The starting design is a 66-residue minibinder set against UbiE, a ubiquinone/menaquinone biosynthesis methyltransferase from Bacillus.

Target sequence: MEEEDIQKGYFDIIYSIYALGWTSNLGKTVEFIYSYLKPGESFIFSWEHPVYSNLQYGTEEVAIKSSYHEETSITFETFKGENVQAILYKRKISTYINELNRAGFIIERIEEPEPSSSFDGELAEPSTKYYSLYKARVVPTTFIIKARKQIVL

Starting binder: MNDLILFSIKKEGEDDLEVFVKIVQDVQELASKDDGYEDAPLVDDDEILKIMEKYGIKDIYRIRRR

Co-folded model of the target and the binder:
């Protein structure tokens, strides 16, 4: 589907799941999303929680490894069996909030959900995996923002 | 990965945020169980779309971003 075929201000809601951290220019991405929403409608997205992003990997301990203050990038050389570079951009929560506000969004809610209570009935065991339900019980893996396009009257 | 910004025409219904939280929780659970996804924060887009359909989110436009 080509972007030129979609009318600005057309959509009632936009979702993004684990996508915005792959964008090199968050501000432009947020402006793009803003342009396609109807006034008064919402953009709801999730990304990895930056506290979780700074945990030490390869260990069962919940330990801070890197600085939350440093908005760095990480380059991956392959993606899903293709030789295509992917660049992950680490960002603070404040960076997301400030770019949303600058584009004209109003932040309505922020959520930092715990693991679902319907988890398969097994206690999360200590694990060295990057995503560990054991660690997720004490550090959120994800943040969610609901942002509304302001109605300008 | 860079493609999963999803545009929809909202139907009257339950709290959109509450539904989205459930979707995100299911995605996080999938990521914690799937040994094939060890790199943060990488989850297969097709699996995410299945979860969204599970919660009734359909009629989705996907727009590629680079």
């Amino acid at each position: 589907m080509e972007e030129e075929d979609i009318q600005k201000g057309y959509f009632d809601i936009i979702y993004s799941i684990y996508a915005l951290g792959w964008t090199s220019n968050l501000g432009k991405t947020v402006e793009f999303i803003y342009s396609y929403l109807k006034p008064g409608e919402s953009f709801i997205f999730s990304w990895e929680h930056p506290v979780y992003s700074n945990l030490q990997y390869g260990t069962e301990e919940v330990a801070i490894k890197s600085s939350y203050h440093e908005e760095t990038s990480i380059t991956f050389e392959t993606f899903k069996g293709e030789n295509v570079q992917a660049i992950l951009y680490k960002r603070k929560i404040s960076t997301y909030i400030n770019e949303l506000n600058r584009a004209g969004f109003i932040i309505e809610r922020i959520e930092e959900p715990e693991p679902s209570s319907s988890f398969d009935g097994e206690l999360a065991e200590p694990s060295t995996k990057y995503y560990s339900l054991y660690k997720a019980r004490v550090v959120p893996t994800t943040f969610i923002i609901k942002a509304r396009k302001q109605i300008v009257l | 990965m860079n493609d999963l910004i999803l545009f929809s025409i909202k139907k009257e219904g339950e709290d959109d945020l509450e539904v989205f939280v459930k979707i995100v929780q299911d995605v996080q659970e999938l990521a914690s169980k799937d040994d094939g996804y060890e790199d943060a924060p990488l989850v297969d887009d097709d699996e995410i779309l299945k979860i969204m359909e599970k919660y009734g989110i359909k009629d989705i436009y996907r727009i590629r971003r680079r």

The binder's first strand pairs with the target strand running from D12 to Y15. Its first helix lays F20, V21 and V24 on the target's sheet around I144, and the following loop brings P41 against the target's Y18 and W47. All structures and effects here come from computation, with nothing measured in the lab. Each mutant is built on, and compared with, the best design so far, called the parent sequence.

What happens to binding in the L6K mutant?

Result: It likely stays put. L6 makes a backbone hydrogen bond with the target's Y15, while lysine finds no lasting contact. Losing this link appears to cost little, and the parent sequence stays.

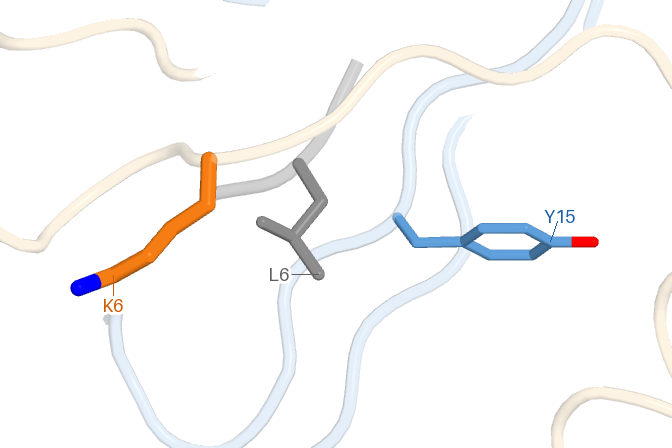
L6K beside the target's Y15, with the old side chain gray, the new one orange and target residues blue. Here and below, any dashes link polar atoms that lie close in one sampled model; a bond that most other predictions lack is treated as absent in the text.

How is L4I expected to compare with the parent sequence?

Result: Likely comparable, so it is not kept. Leucine on this first-strand site only grazes the target from Y15 to A19, and isoleucine grazes S16 and A19. Reshaping such a lightly engaged side chain probably changes little.

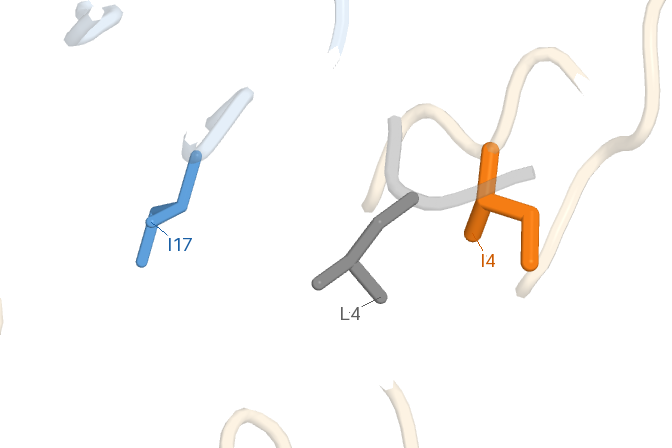
L4I near the target's I17.

Does D3N with E38Y help or hurt?

Result: It is predicted to help, and both edits carry forward. On the first strand, D3 has no stable partner, while N3 brushes the target's A19, W22 and T23. In the loop, E38 skims the target's Y130, and Y38 skims Y131 too. Such light contacts don't explain the gain. Shedding two negative charges may matter, but neither edit can be credited alone.

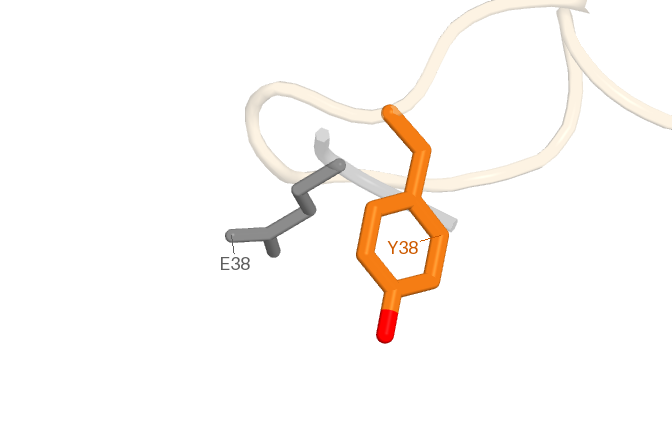
E38Y, with no target residue close enough to draw.

What happens to binding with S8L and P41Y?

Result: It likely holds level, and neither is kept. Position 8 trades backbone hydrogen bonds with the target's D12 and I13 for leucine packing on F11, I14 and Y36. In the loop, Y41 keeps proline's contacts with the target's W22, W47 and E48, swaps Y18 for L88, and adds a backbone hydrogen bond to W22. Gains and losses may cancel.

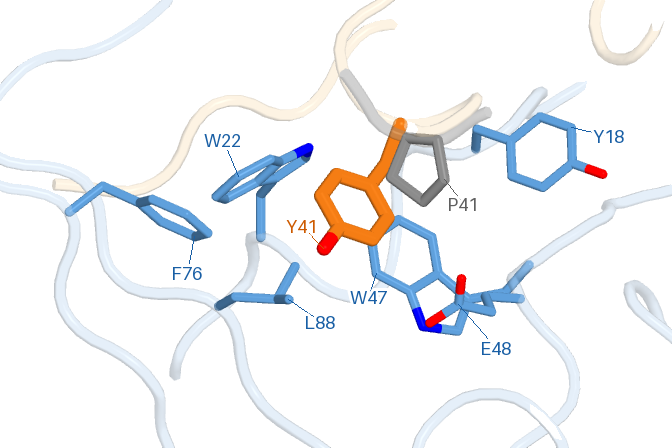
P41Y among the target's Y18, W22, W47, E48, F76 and L88.

What is the expected outcome of V24M with P41K?

Result: Likely on a par with the parent sequence, which stays. On the first helix, methionine keeps valine's contacts with the target's Y18 and I144 and exchanges T142 for S46. K41 lies along the same target aromatics as proline and forms a salt bridge with E48. Both supply nonpolar surface, which may be why they are tolerated.

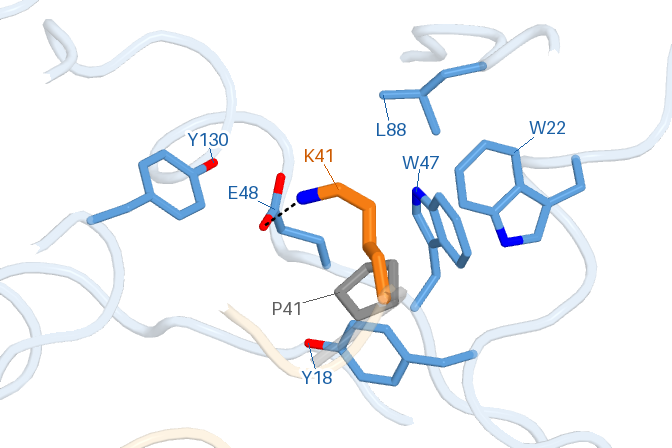
P41K with the target's Y18, W22, W47, E48, L88 and Y130.

Do L17T and V27Y help or hurt?

Result: They are predicted to hurt. Both lie on the first helix. L17 rests on the target's R109 and E111, but the shorter threonine keeps only R109. Y27 adds the target's I17 to valine's contact with Y18. Lost packing at 17 or extra bulk at 27 could be responsible.

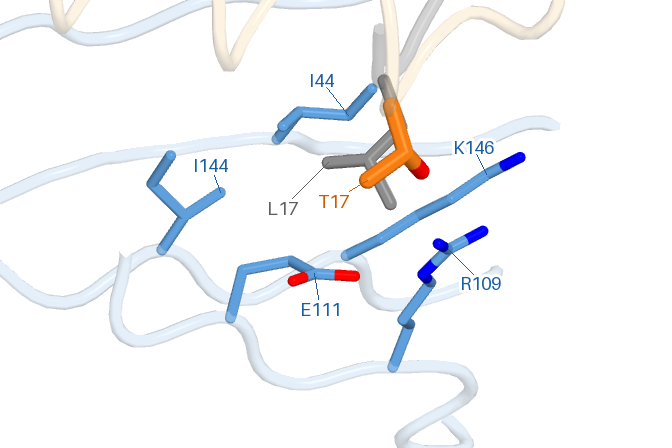
L17T facing the target's I44, R109, E111, I144 and K146.

What happens to binding in the V24S, V43W mutant?

Result: It likely drops sharply. V24 sits snugly against the target's Y18, T142 and I144, whereas serine hardly reaches S46 and I144. In the loop, W43 loses valine's backbone hydrogen bond to the target's K80. A small polar group in a nonpolar site is a plausible cause, though the tryptophan may share the blame.

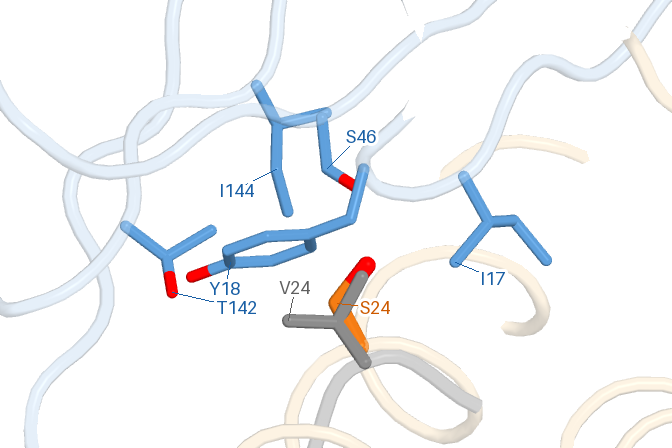
V24S among the target's I17, Y18, S46, T142 and I144.

How should F20Y with Y61F compare with the parent sequence?

Result: Binding is likely impaired. Y20 keeps phenylalanine's packing on the target's Y15, I17, I44, F45, S46 and I144, and adds hydrogen bonds to S16 and S46. On the second strand, F61 retains the target's I6 and F11 but loses E3, including a hydrogen bond to its backbone. Burying a hydroxyl at 20 may cost more than its bonds repay, or the missing hydroxyl at 61 may matter.

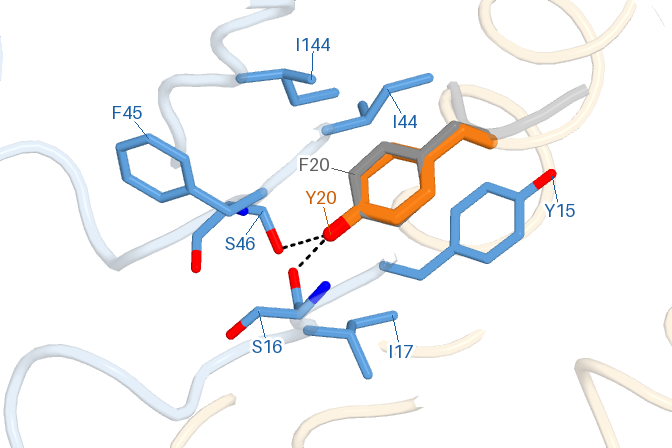
F20Y surrounded by the target's Y15, S16, I17, I44, F45, S46 and I144.

Does K33I help or hurt?

Result: Neither, by prediction, so it is dropped. Late in the first helix, K33 leans on the target's D120, while isoleucine only brushes K129. This position seems to contribute little.

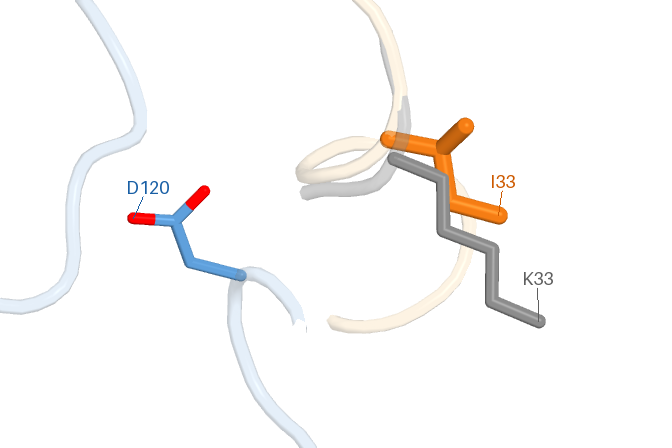
K33I near the target's D120.

What happens to binding with L4E and A40S?

Result: It likely goes down. In this parent sequence, L4 packs on the target's I17 and pairs with its backbone, and glutamate does neither. The loop's A40 rests on the target's Y18, while serine makes only glancing contacts nearby. Each edit puts a polar group at a nonpolar contact, so either could explain the decline.

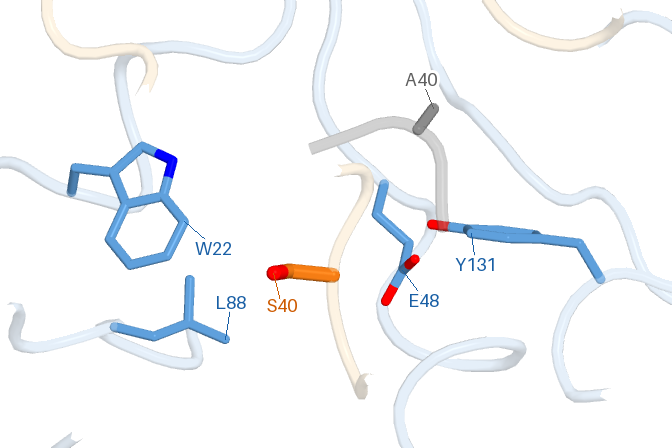
A40S near the target's W22, E48, L88 and Y131, with the old binder laid onto the new pose.

What is the expected outcome of S8I with V43Q?

Result: Likely weaker binding than the parent sequence. I8 touches the target's F11 but gives up serine's backbone bonds to D12 and I13. Q43 trades the backbone bond to the target's K80 for packing on W22. The new packing may not cover the losses in both strand and loop.

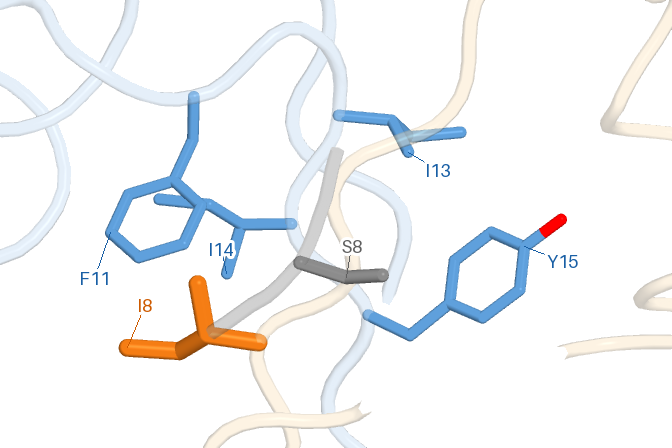
S8I by the target's F11, I13, I14 and Y15, with the old binder laid onto the new pose.

Does S8L with D39K help or hurt?

Result: It is predicted to help, and both edits join the parent sequence. L8 loses serine's backbone bonds and only lightly touches the target's F11, I13 and I14. In the loop, D39 sits near the target's like-charged E48. Lysine removes that pairing, keeps the packing on Y131 and adds a backbone hydrogen bond to it. Relief of repulsion is an appealing explanation, especially as S8L brought no gain alongside P41Y, but neither edit is tested alone.

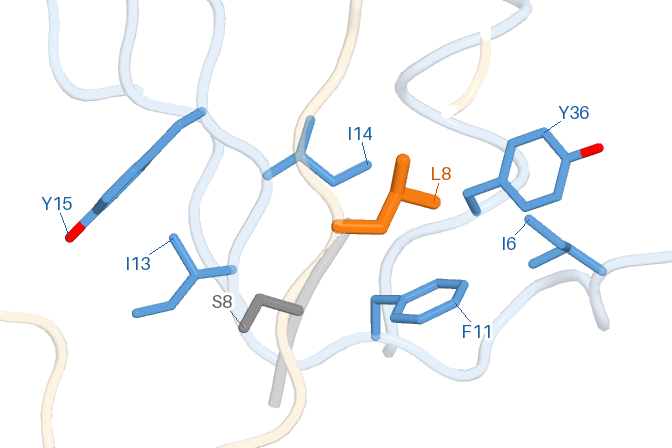
S8L with the target's I6, F11, I13, I14, Y15 and Y36.

What happens to binding in the L8V, L17E mutant?

Result: It likely falls. V8 gains a backbone bond to the target's I13 and packs on I13 and Y15. E17 replaces leucine's packing on the target's R109 and E111 with salt bridges to R109 and K146. Nearby, the binder's V21 loses the target's P113 and I144. The salt bridges may be a poor substitute for nonpolar packing, though the strand edit could also contribute.

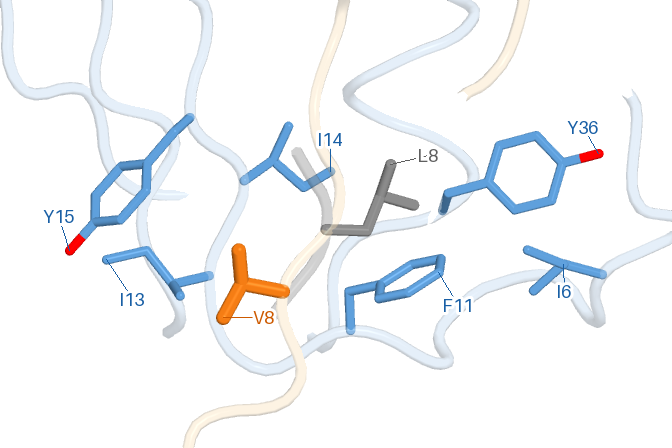
L8V with the target's I6, F11, I13, I14, Y15 and Y36.

How is D15V expected to compare with the parent sequence?

Result: Likely comparable, and it is not kept. Just before the first helix, D15 touches the target's I13, hydrogen-bonds to S42 and forms a salt bridge with K146. Valine packs on I13 and I44 instead. This mixed patch seems to accept either chemistry.

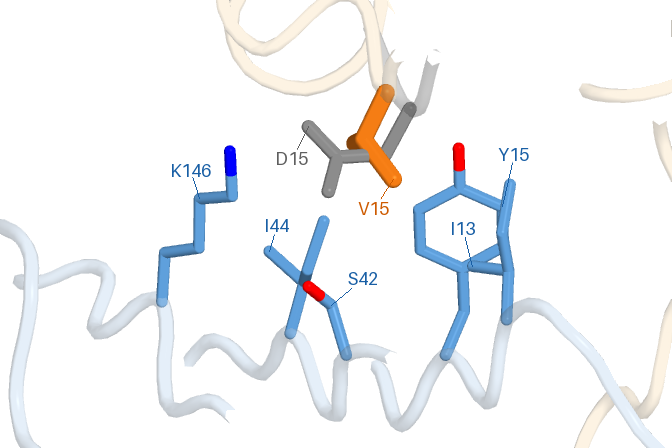
D15V among the target's I13, Y15, S42, I44 and K146.

Do Y37F and A40V help or hurt?

Result: They are predicted to hurt. In the loop, Y37 touches the target's Y57, K65 and Y130, but phenylalanine keeps only Y57. V40 still meets the target's Y18 but lacks alanine's backbone bond to Y131. Neighboring loop residues lose contacts too, suggesting that one or both edits unsettle the loop's fit.

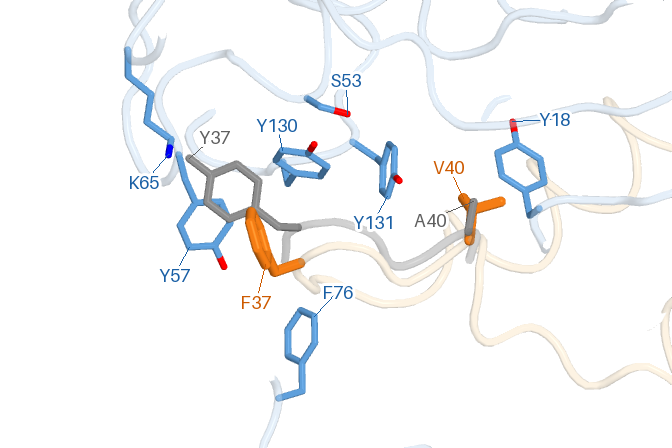
Y37F and A40V with the target's Y18, S53, Y57, K65, F76, Y130 and Y131.

What happens to binding with I9E and R65I?

Result: It likely changes little, so the parent sequence stands. On the first strand, I9 skims the target's F11 and I13, while glutamate hydrogen-bonds to Y10 and packs on Y10 and F11. On the second, position 65 moves from the target's F32 to A19 and L20. Lost salt-bridge and backbone contacts elsewhere may offset these gains.

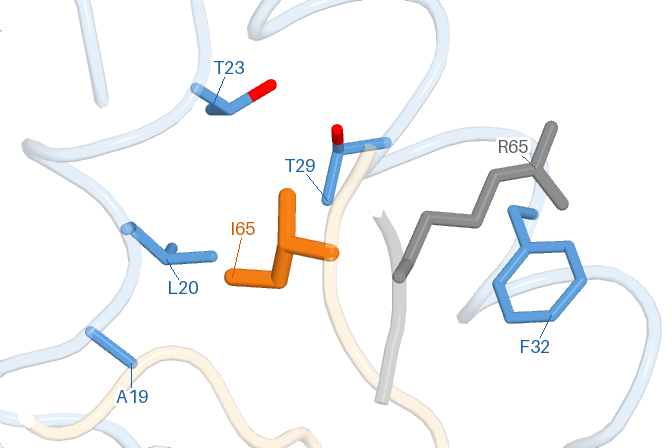
R65I near the target's A19, L20, T23, T29 and F32.

What is the expected outcome of K50E?

Result: Likely much the same, and it is not kept. Neither residue at this second-helix position holds a contact with the target, which probably explains why reversing the charge matters so little.

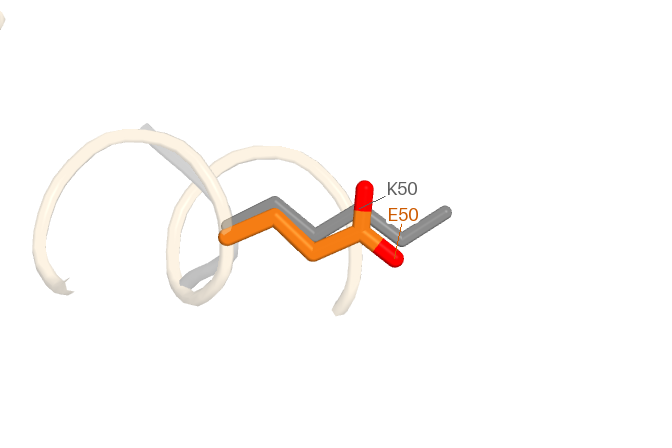
K50E, with no target residue close enough to draw.

Does Y38K with K39R help or hurt?

Result: Neither, by prediction, and the parent sequence stays. The binder's Y38 now nestles among the target's E48, S53, I74, F76 and L88, all of which lysine gives up. R39 exchanges lysine's contacts with the target's Y131 for packing on Y130 and a salt bridge with E48. That bridge may compensate, or the tyrosine may matter less than its contacts suggest.

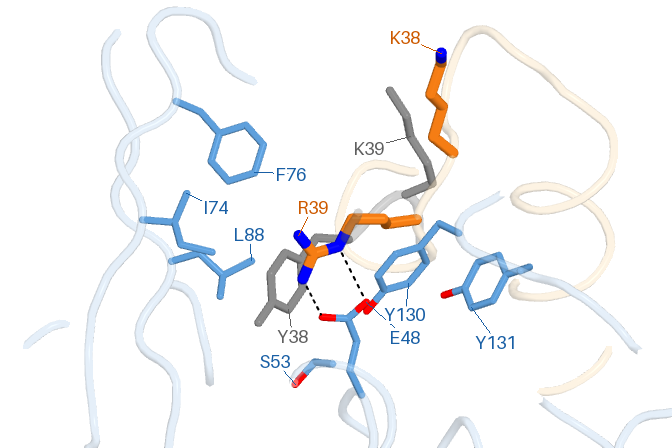
Y38K and K39R with the target's E48, S53, I74, F76, L88, Y130 and Y131, with the old binder laid onto the new pose.

What happens to binding in the E12K mutant?

Result: It likely goes up, and the edit is kept. In the loop after the first strand, the binder's E12 has no steady partner. Lysine lies against the target's D12 and I13 and forms a salt bridge with E41. This edit comes alone, so the gain is its own, probably because a positive charge suits that acidic patch.

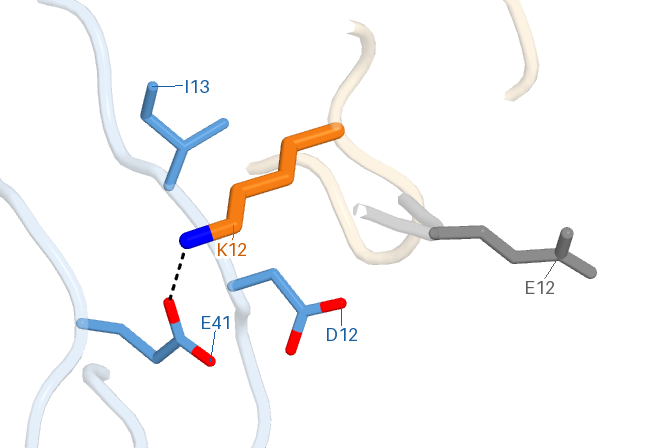
E12K by the target's D12, I13 and E41, with the old binder laid onto the new pose.

The best design overall carries D3N, S8L, E12K, E38Y and D39K. It is predicted to bind far better than the start, with a confidently modelled interface. Its strand pairing has shifted by one residue, so F7 and I9 now make the backbone bonds and L6 and L8 pack against the target.

Final binder: MNNLILFLIKKKGEDDLEVFVKIVQDVQELASKDDGYYKAPLVDDDEILKIMEKYGIKDIYRIRRR

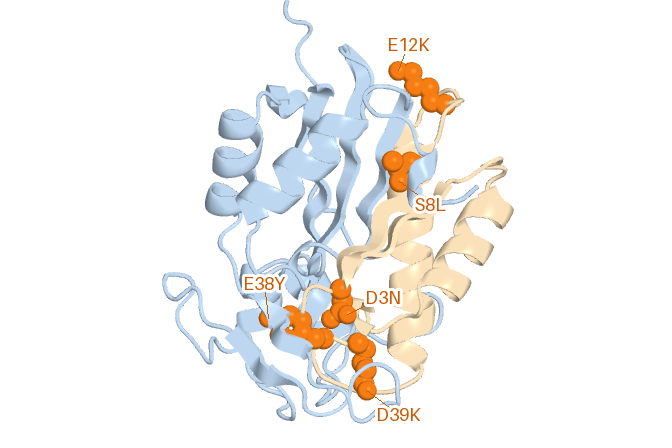
The final complex, with the target pale blue, the binder pale orange and side chains that differ from the start as orange spheres.

So what does this target want? The predictions favor a binder strand paired along the target's D12 to Y15, beside a helix with a nonpolar face: leucine at 17, phenylalanine at 20, and valine or methionine at 24. In the long loop, they favor keeping Y37, A40 and V43, while position 41 tolerates several side chains that can lie against the target's aromatics. Mutants with more polar residues at 17, 20 or 24 all fare worse in the models, even with new hydrogen bonds or salt bridges, though each carries a second edit.

Around that core, the predictions favor fewer acidic side chains. The clearest case is lysine at binder position 12, facing the target's D12 and E41. Lysine or arginine at 39 also appears to suit the area near the target's E48. Avoid placing acids beside those patches, and expect little from peripheral positions such as 33 and 50.